An isoleucine on a strand of the target, 6-carboxy-5,6,7,8-tetrahydropterin synthase from Myxococcia, marks one end of this site. The starting nanobody reaches it with CDR3, while CDR1, CDR2 and the framework lie along a largely polar helix. All structures and binding effects described here come from computation, and none has been measured.

Target sequence: MVAFRPGIVWTQISHRRRNLQRPLYLPWRHTLMKRFGIRVDKQYFNFGSAHFLLFPDGTREELHGHNYQCTVDVIGALGDGDVVLDFIPFKPIVKQCCDELDHLTLLPRDSKWLTITEHEKEIEVWHGEDRFIFPKRDVRILPIPNTSSERLAEFIAGEILKRTRKMLPTTQIHSIRVSVQESPGQAGIFEETLTD

Starting nanobody: QVQLVESGGGLVQAGGSLRLSCAASGSVLYILTMGWYRQAPGKQRELVAVISRTGKPAYADSVEGRSTISSDNAKNTVYLQLSSLKPEDTAVYYCNASARGRSPLEDPEFYWGQGTQVTVSS

Backbone model:
């Protein structure tokens, strides 16, 4: 009786394990490359704010405003019910982040070109010989060096992440992308990968 | 710090109406948003309505067309009028606020009320 060599069968299974290297090329690789995400872009993710940019040469544009519109994309792990996160509690988080900027003059705390002084009832801002005085209730001072749409997107993303971690603690976010549209056809974008 | 006190909950027949109110108190605070969430037994807390300091509302789809959120900024009070109530509106309703201190450098914080029960009988 000639027994078939188990090693040859296991070599064919090893051939299948070498074909299991095919998971390096087929289902395993495709599964490892799968990314799931959500987008929220409700019309009410907006804020109307006044600001000005500081340019690299230290000059300033005039104070003016935009009607900003915010869109948020989140890539993350699927949780219970095969969702990245629940839209229902997430949309209010985004809306509140937007509303907290609405009807305010936005000032960049970390600008090297501005002197911002807080008084009892007012905020005083100097740029060179130009002086602004605002009631405290009319301004928000943000921890950013400039109020570009990109830096506003970065700020909003940070606020969204903080609140999502508190209110949706089982969510695993791998990346976030925030788009801040300052006018039709123009948006600043911030994207951050969070894991490892 | 902000304290939120809800009122106006109770038992209502299906098809009826009620008005919830939430008063915020605290010194040297700027309320930026106020709103209402609800939580039915065995379900997650969900938005009902939210309103910004400037009067911009948003509503959950489940209550749109039969709810109105409004505010009285002088009293730091938000109101939710619900009409055409359904048994599925039965939940604990929580007031929520985003508020900041007097300094525009301060980040806003979230505050929650204790909740008020709304029960809609069929």
């Amino acid at each position: 009786m000639v027994a078939f060599r188990p090693g040859i069968v296991w070599t064919q299974i090893s051939h299948r394990r070498r074909n299991l290297q095919r998971p390096l090329y087929l289902p395993w690789r495709h599964t490892l490359m799968k990314r799931f995400g959500i987008r929220v872009d409700k019309q009410y993710f907006n804020f109307g704010s006044a600001h000005f940019l500081l340019f690299p040469d230290g000059t300033r544009e005039e104070l003016h405003g935009h009607n900003y519109q915010c869109t948020v994309d989140v890539i993350g792990a699927l949780g219970d019910g095969d969702v990245v996160l629940d839209f229902i509690p997430f949309k209010p988080i985004v809306k509140q982040c937007c509303d907290e900027l609405d009807h305010l003059t936005l000032l960049p705390r970390d600008s090297k070109w501005l002197t911002i002084t807080e008084h009892e009832k007012e905020i005083e801002v100097w740029h060179g010989e130009d002086r602004f005085i605002f009631p405290k209730r009319d301004v928000r001072i943000l921890p950013i060096p400039n109020t570009s749409s990109e830096r506003l997107a970065e700020f909003i993303a940070g606020e969204i992440l903080k609140r999502t971690r508190k209110m949706l603690p089982t969510t695993q976010i791998h990346s976030i992308r925030v788009s801040v549209q300052e006018s039709p056809g123009q948006a600043g974008i911030f994207e951050e990968t969070l894991t490892d | 710090q902000v304290q939120l006190v809800e009122s106006g909950g109770g038992l209502v027949q299906a098809g009826g109406s009620l008005r919830l109110s939430c008063a915020a108190s605290g010194s040297v605070l700027y309320i930026l948003t106020m709103g209402w969430y609800r939580q039915a037994p065995g379900k997650q807390r969900e938005l009902v309505a939210v309103i910004s300091r400037t009067g911009k509302p948003a509503y959950a789809d489940s209550v749109e067309g039969r709810s109105t959120i409004s505010s009285d900024n002088a009293k730091n009070t938000v109101y939710l009028q619900l009409s055409s109530l359904k048994p599925e509106d039965t939940a604990v309703y929580y007031c929520n606020a985003s508020a900041r201190g007097r300094s525009p450098l301060e980040d806003p914080e979230f505050y929650w009320g204790q909740g008020t029960q709304v029960t809609v009988s069929s």

Numbering is sequential along each chain and follows no antibody scheme. The isoleucine is target I141, and the helix includes target P92, K95, Q96, D99 and E100. Each mutant is compared with the parent sequence, the best design so far, and every replacement is in the binder.

## L105F and P108L

With both replacements in CDR3, predicted affinity is higher. L105 touches target R109 and I141; the phenylalanine keeps these and extends to I116 and E118, suggesting room for a broad nonpolar ring. L108 lies against target E100 and R140, as the proline does. The gain comes despite lost backbone hydrogen bonds to target D102 and I141, and cannot be assigned to either change alone. Both carry forward.

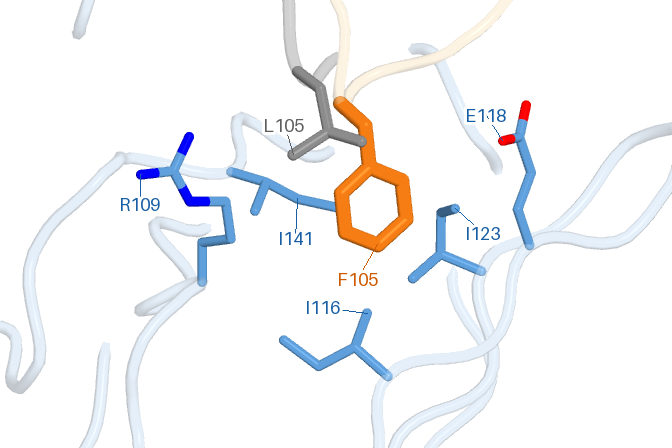
L105F is shown with target R109, I116, E118 and I141, with the old side chain gray, the new one orange and target residues blue. Throughout, dashed lines are the polar contacts of just the one model drawn; the text counts only contacts that most of the models share.

## A58D and F105H

This mutant is predicted to bind far more weakly. The model cannot place it reliably, so explanations rest on the parent sequence. There, A58 in CDR2 sits against target K95, where a carboxylate may not fit despite the favorable charge. Histidine at 105 would bring a smaller, polar ring to the target's isoleucines. Neither is kept.

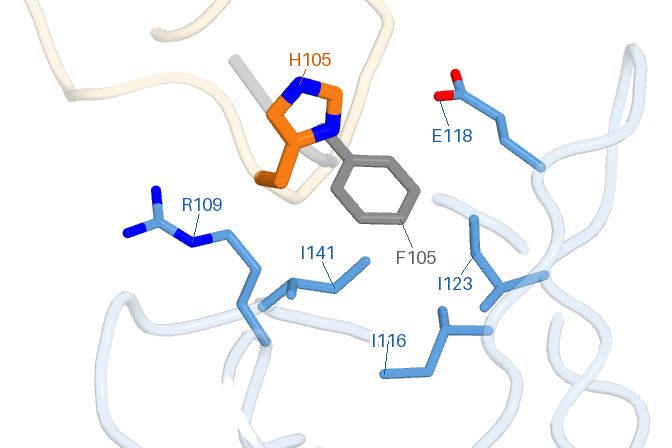
F105H is shown with target R109, I116, E118 and I141.

## L32Y and T54S

The modelled interface deteriorates sharply, leaving no trustworthy binding geometry. In the parent sequence, L32 in CDR1 rests against target E100, while T54 in CDR2 hydrogen-bonds to target D102 and touches H103. Serine keeps the hydroxyl, so crowding by tyrosine is plausible, though the lost methyl could also matter. Both are dropped.

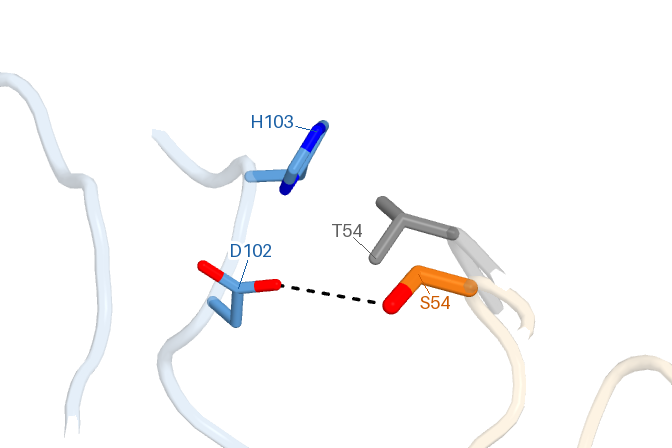
T54S is shown with target D102 and H103.

## S52T and S98A

Predicted affinity is much lower. In CDR2, T52 meets target D99 just as serine does. In CDR3, alanine cannot make the S98 hydrogen bond to target E100, and binder R100 also loses its bonds to the backbone of target K136 and V139. The serine hydroxyl may help position the loop, and new framework contacts evidently do not compensate. The parent sequence stands.

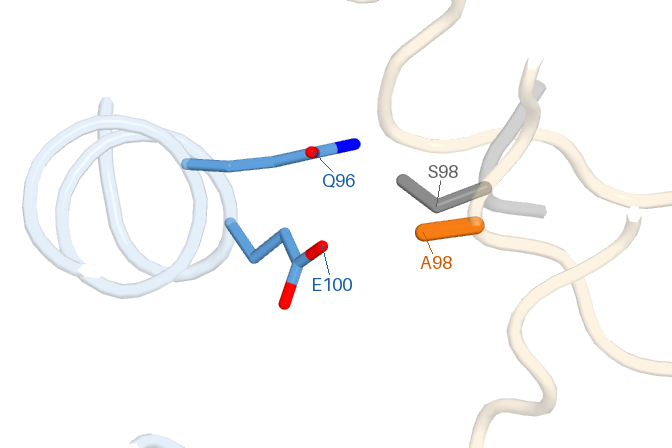
S98A is shown with target Q96 and E100.

## L29F and Y30G

These CDR1 replacements leave predicted affinity essentially unchanged. Glycine gives up the contacts of Y30 with target K136 and R137, and F29 only grazes R137. Binder R100 gains a hydrogen bond and side-chain contact with R137, perhaps offsetting the loss. The tyrosine appears dispensable here, but neither change is adopted.

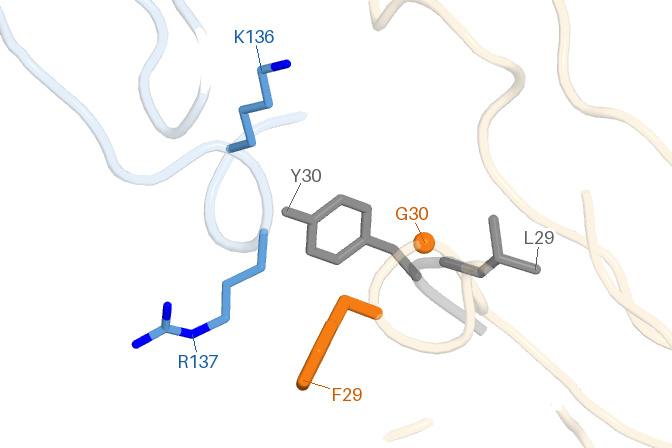
Y30G and L29F are shown with target K136 and R137.

## R100N and P104D

This CDR3 mutant is predicted to bind much more weakly, and its placement is uncertain. Asparagine is probably too short to reproduce the R100 hydrogen bonds to the backbone of target K136 and V139. Aspartate would put a charge where P104 meets target I123, K136 and I141, a largely nonpolar spot near acidic E118. Both are discarded.

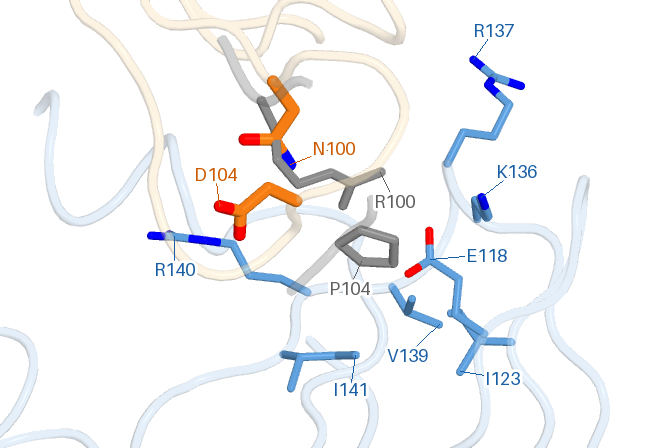
P104D and R100N are shown laid onto the earlier design's pose, with target E118, I123, K136, V139 and I141.

## S52T and R53S

The modelled interface deteriorates severely, with no dependable arrangement of the chains. In the parent sequence, CDR2 residue S52 touches target D99, and R53 hydrogen-bonds to the backbone of target H103, which serine may not reach. Both mutants containing S52T fare badly, so its added branch is also suspect, although it is never tested alone. Neither carries forward.

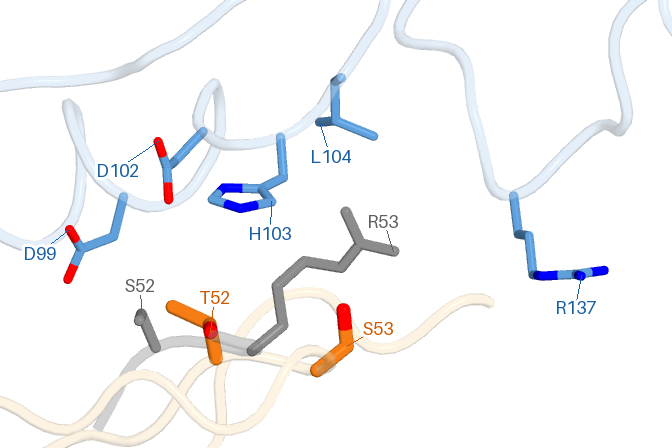
R53S and S52T are shown with target D99, D102 and H103.

## Y30S and F110H

Predicted affinity stays about level. S30 in CDR1 retains only a faint contact with target R137, while binder L29 moves against target K136 and binder R100 again engages R137. In CDR3, histidine exchanges the packing of F110 against target R163 for a hydrogen bond to it. Both positions seem to tolerate polar residues, and the parent sequence is retained.

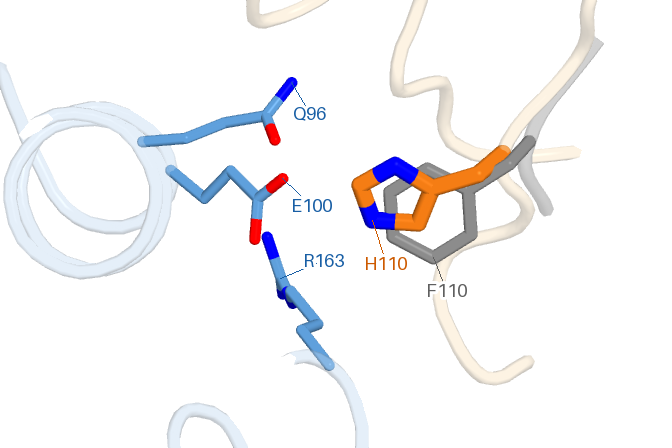
F110H is shown with target Q96, E100 and R163.

## Y30W and P104L

The mutant is predicted to bind more tightly. W30 covers target K136 and R137 as tyrosine does. L104 keeps the proline's contacts with target I123, K136 and I141 and adds V139 and E118. Its backbone, now with an amide hydrogen that proline lacks, also hydrogen-bonds to E118, and binder R100 engages target R137. The new contacts point toward position 104, without separating the two effects. Both join the parent sequence.

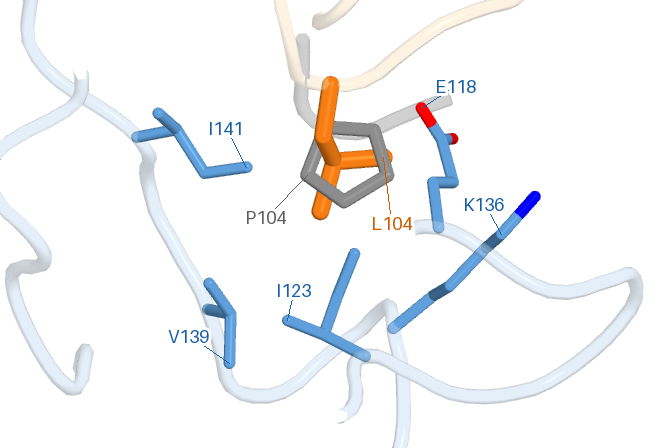
P104L is shown with target E118, I123, K136, V139 and I141.

## R100Q and L108H

Predicted affinity falls steeply. R100 hydrogen-bonds to the backbone of target K136, R137 and V139, whereas glutamine merely brushes R140. H108 gains hydrogen bonds to target R140 and E159 but leaves E100, and CDR2 loses contacts with target K95 and Y44. The histidine's bonds apparently cannot make up for these losses. Both are rejected.

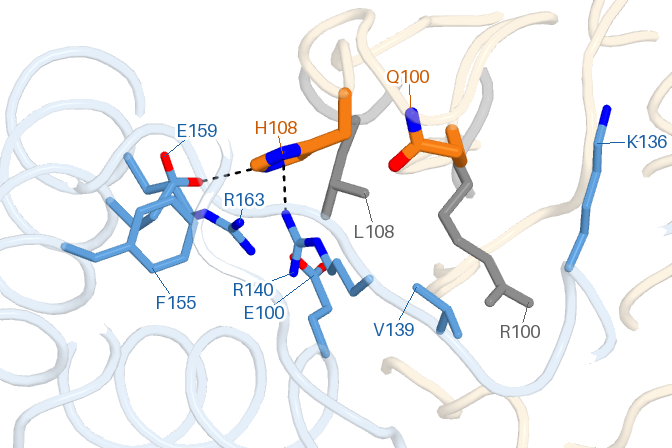
L108H and R100Q are shown with target E100, K136, V139, R140 and E159.

## L32N and K56Y

The modelled interface deteriorates greatly. N32 in CDR1 keeps little of the leucine's contact with target E100. In CDR2, K56 forms a salt bridge with target D102, a hydrogen bond to N46 and a backbone hydrogen bond to K95; tyrosine loses these and scarcely reaches K95. Poor fit of the ring, lost leucine packing or both could be responsible. The parent sequence stays.

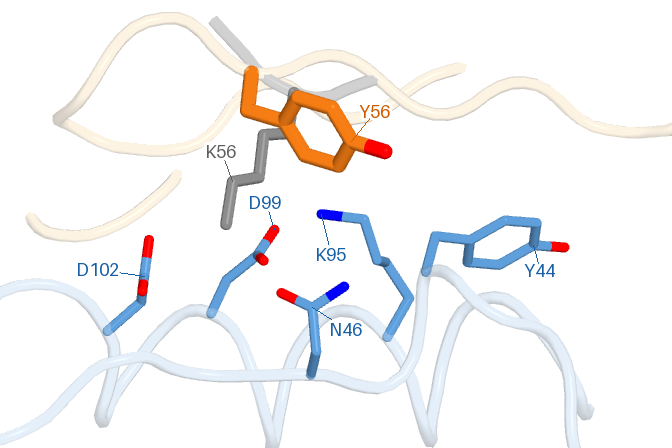
K56Y is shown with target N46, K95 and D102.

## R100S and L104I

This pair is predicted to bind more weakly. S100 has no lasting contact with the target. I104 still touches target E118, I123 and I141, but loses K136, V139 and the backbone bond to E118, perhaps because its branch lies closer to the main chain. CDR2 again loses contacts with target K95 and Y44. Neither replacement is kept.

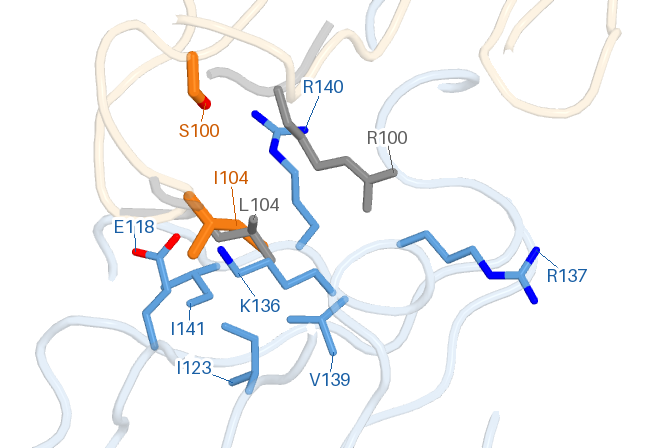
L104I and R100S are shown with target E118, I123, K136, R137, V139 and I141.

## T33I and Y59D

Predicted affinity is lower. I33 in CDR1 keeps contact with target Q96 and D99 and adds E100, but cannot form the threonine's hydrogen bond to Q96. This polar stretch of helix may prefer a hydroxyl, even though binder Y37 now bonds to Q96. In CDR2, D59 loses only a marginal contact with target P92, though it could affect the nanobody's own structure. Both are set aside.

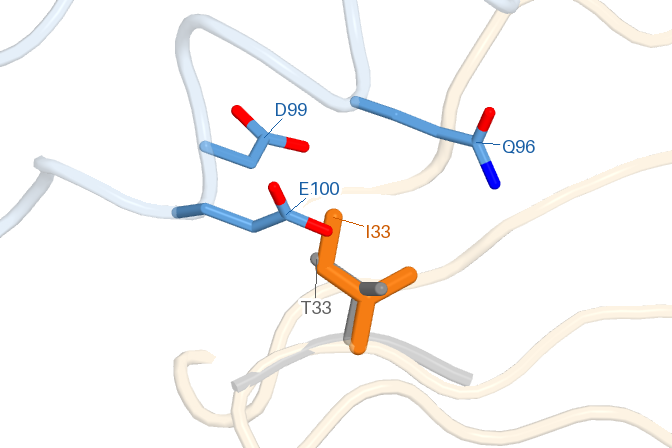
T33I is shown with target Q96, D99 and E100.

## K56S and D107P

The modelled interface improves. S56 gives up the lysine's interactions with target D102 and N46, but keeps the backbone bond to K95 and adds another hydrogen bond to it. Binder L47 and V50 gain contacts with target I93 and P92, respectively. The salt bridge is therefore not essential here. Neither residue at CDR3 position 107 contacts the target consistently, so any benefit from proline may come from stiffening the loop. Both carry forward.

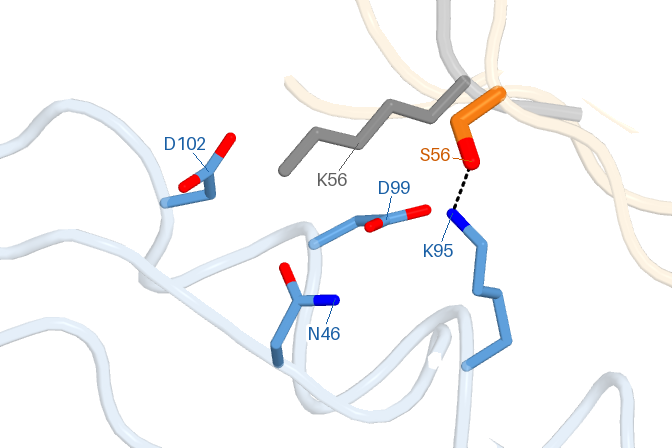
K56S is shown with target N46, K95 and D102.

## R100L and F105V

The mutant is predicted to bind far more weakly. Leucine cannot donate the arginine's side-chain hydrogen bonds and only skims target V139 and R140. V105 retains target I141 but falls short of R109, I116 and E118. The recently gained contacts with target P92 and I93 also disappear. Nonpolar character alone seems insufficient, and both replacements are dropped.

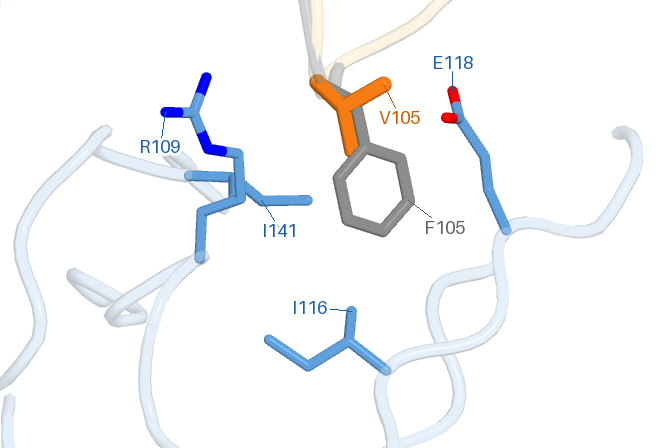
F105V is shown with target R109, I116, E118 and I141.

## What the predictions favor

The best design carries Y30W, K56S, P104L, L105F, D107P and P108L. Its predicted affinity is far higher than that of the starting nanobody, and its interface is modelled with confidence.

Final nanobody: QVQLVESGGGLVQAGGSLRLSCAASGSVLWILTMGWYRQAPGKQRELVAVISRTGSPAYADSVEGRSTISSDNAKNTVYLQLSSLKPEDTAVYYCNASARGRSLFEPLEFYWGQGTQVTVSS

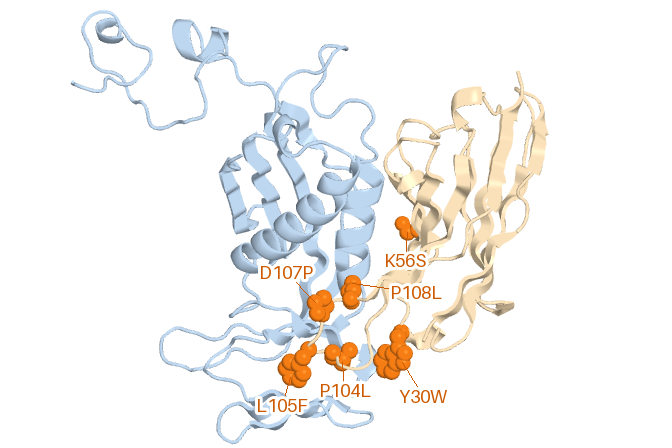
The final complex shows the target in pale blue and the binder in pale orange, with side chains that differ from the start as orange spheres.

Because replacements come in pairs, preferences at single positions remain inferences. The predictions favor substantial nonpolar side chains around target I141: leucine at binder 104, toward I123 and V139, and phenylalanine at 105, toward I116. They also favor arginine at binder 100, bonded to the backbone of target K136, R137 and V139. Every mutant lacking it has lower predicted affinity.

Along the target helix, the favored design places small hydroxyl residues at binder 33, 52, 56 and 98, facing Q96, D99, K95 and E100, respectively. Binder leucines 32 and 108 meet target E100, and binder R53 reaches the backbone of target D102. Binder positions 30 and 110 appear more permissive.

The predictions argue against aspartate or isoleucine at binder 104, histidine or valine at 105, and removing the hydroxyl at 33 or 98. They also suggest avoiding tyrosine at 32 or 56, threonine at 52 and aspartate at 58, where the binder lies close against the helix.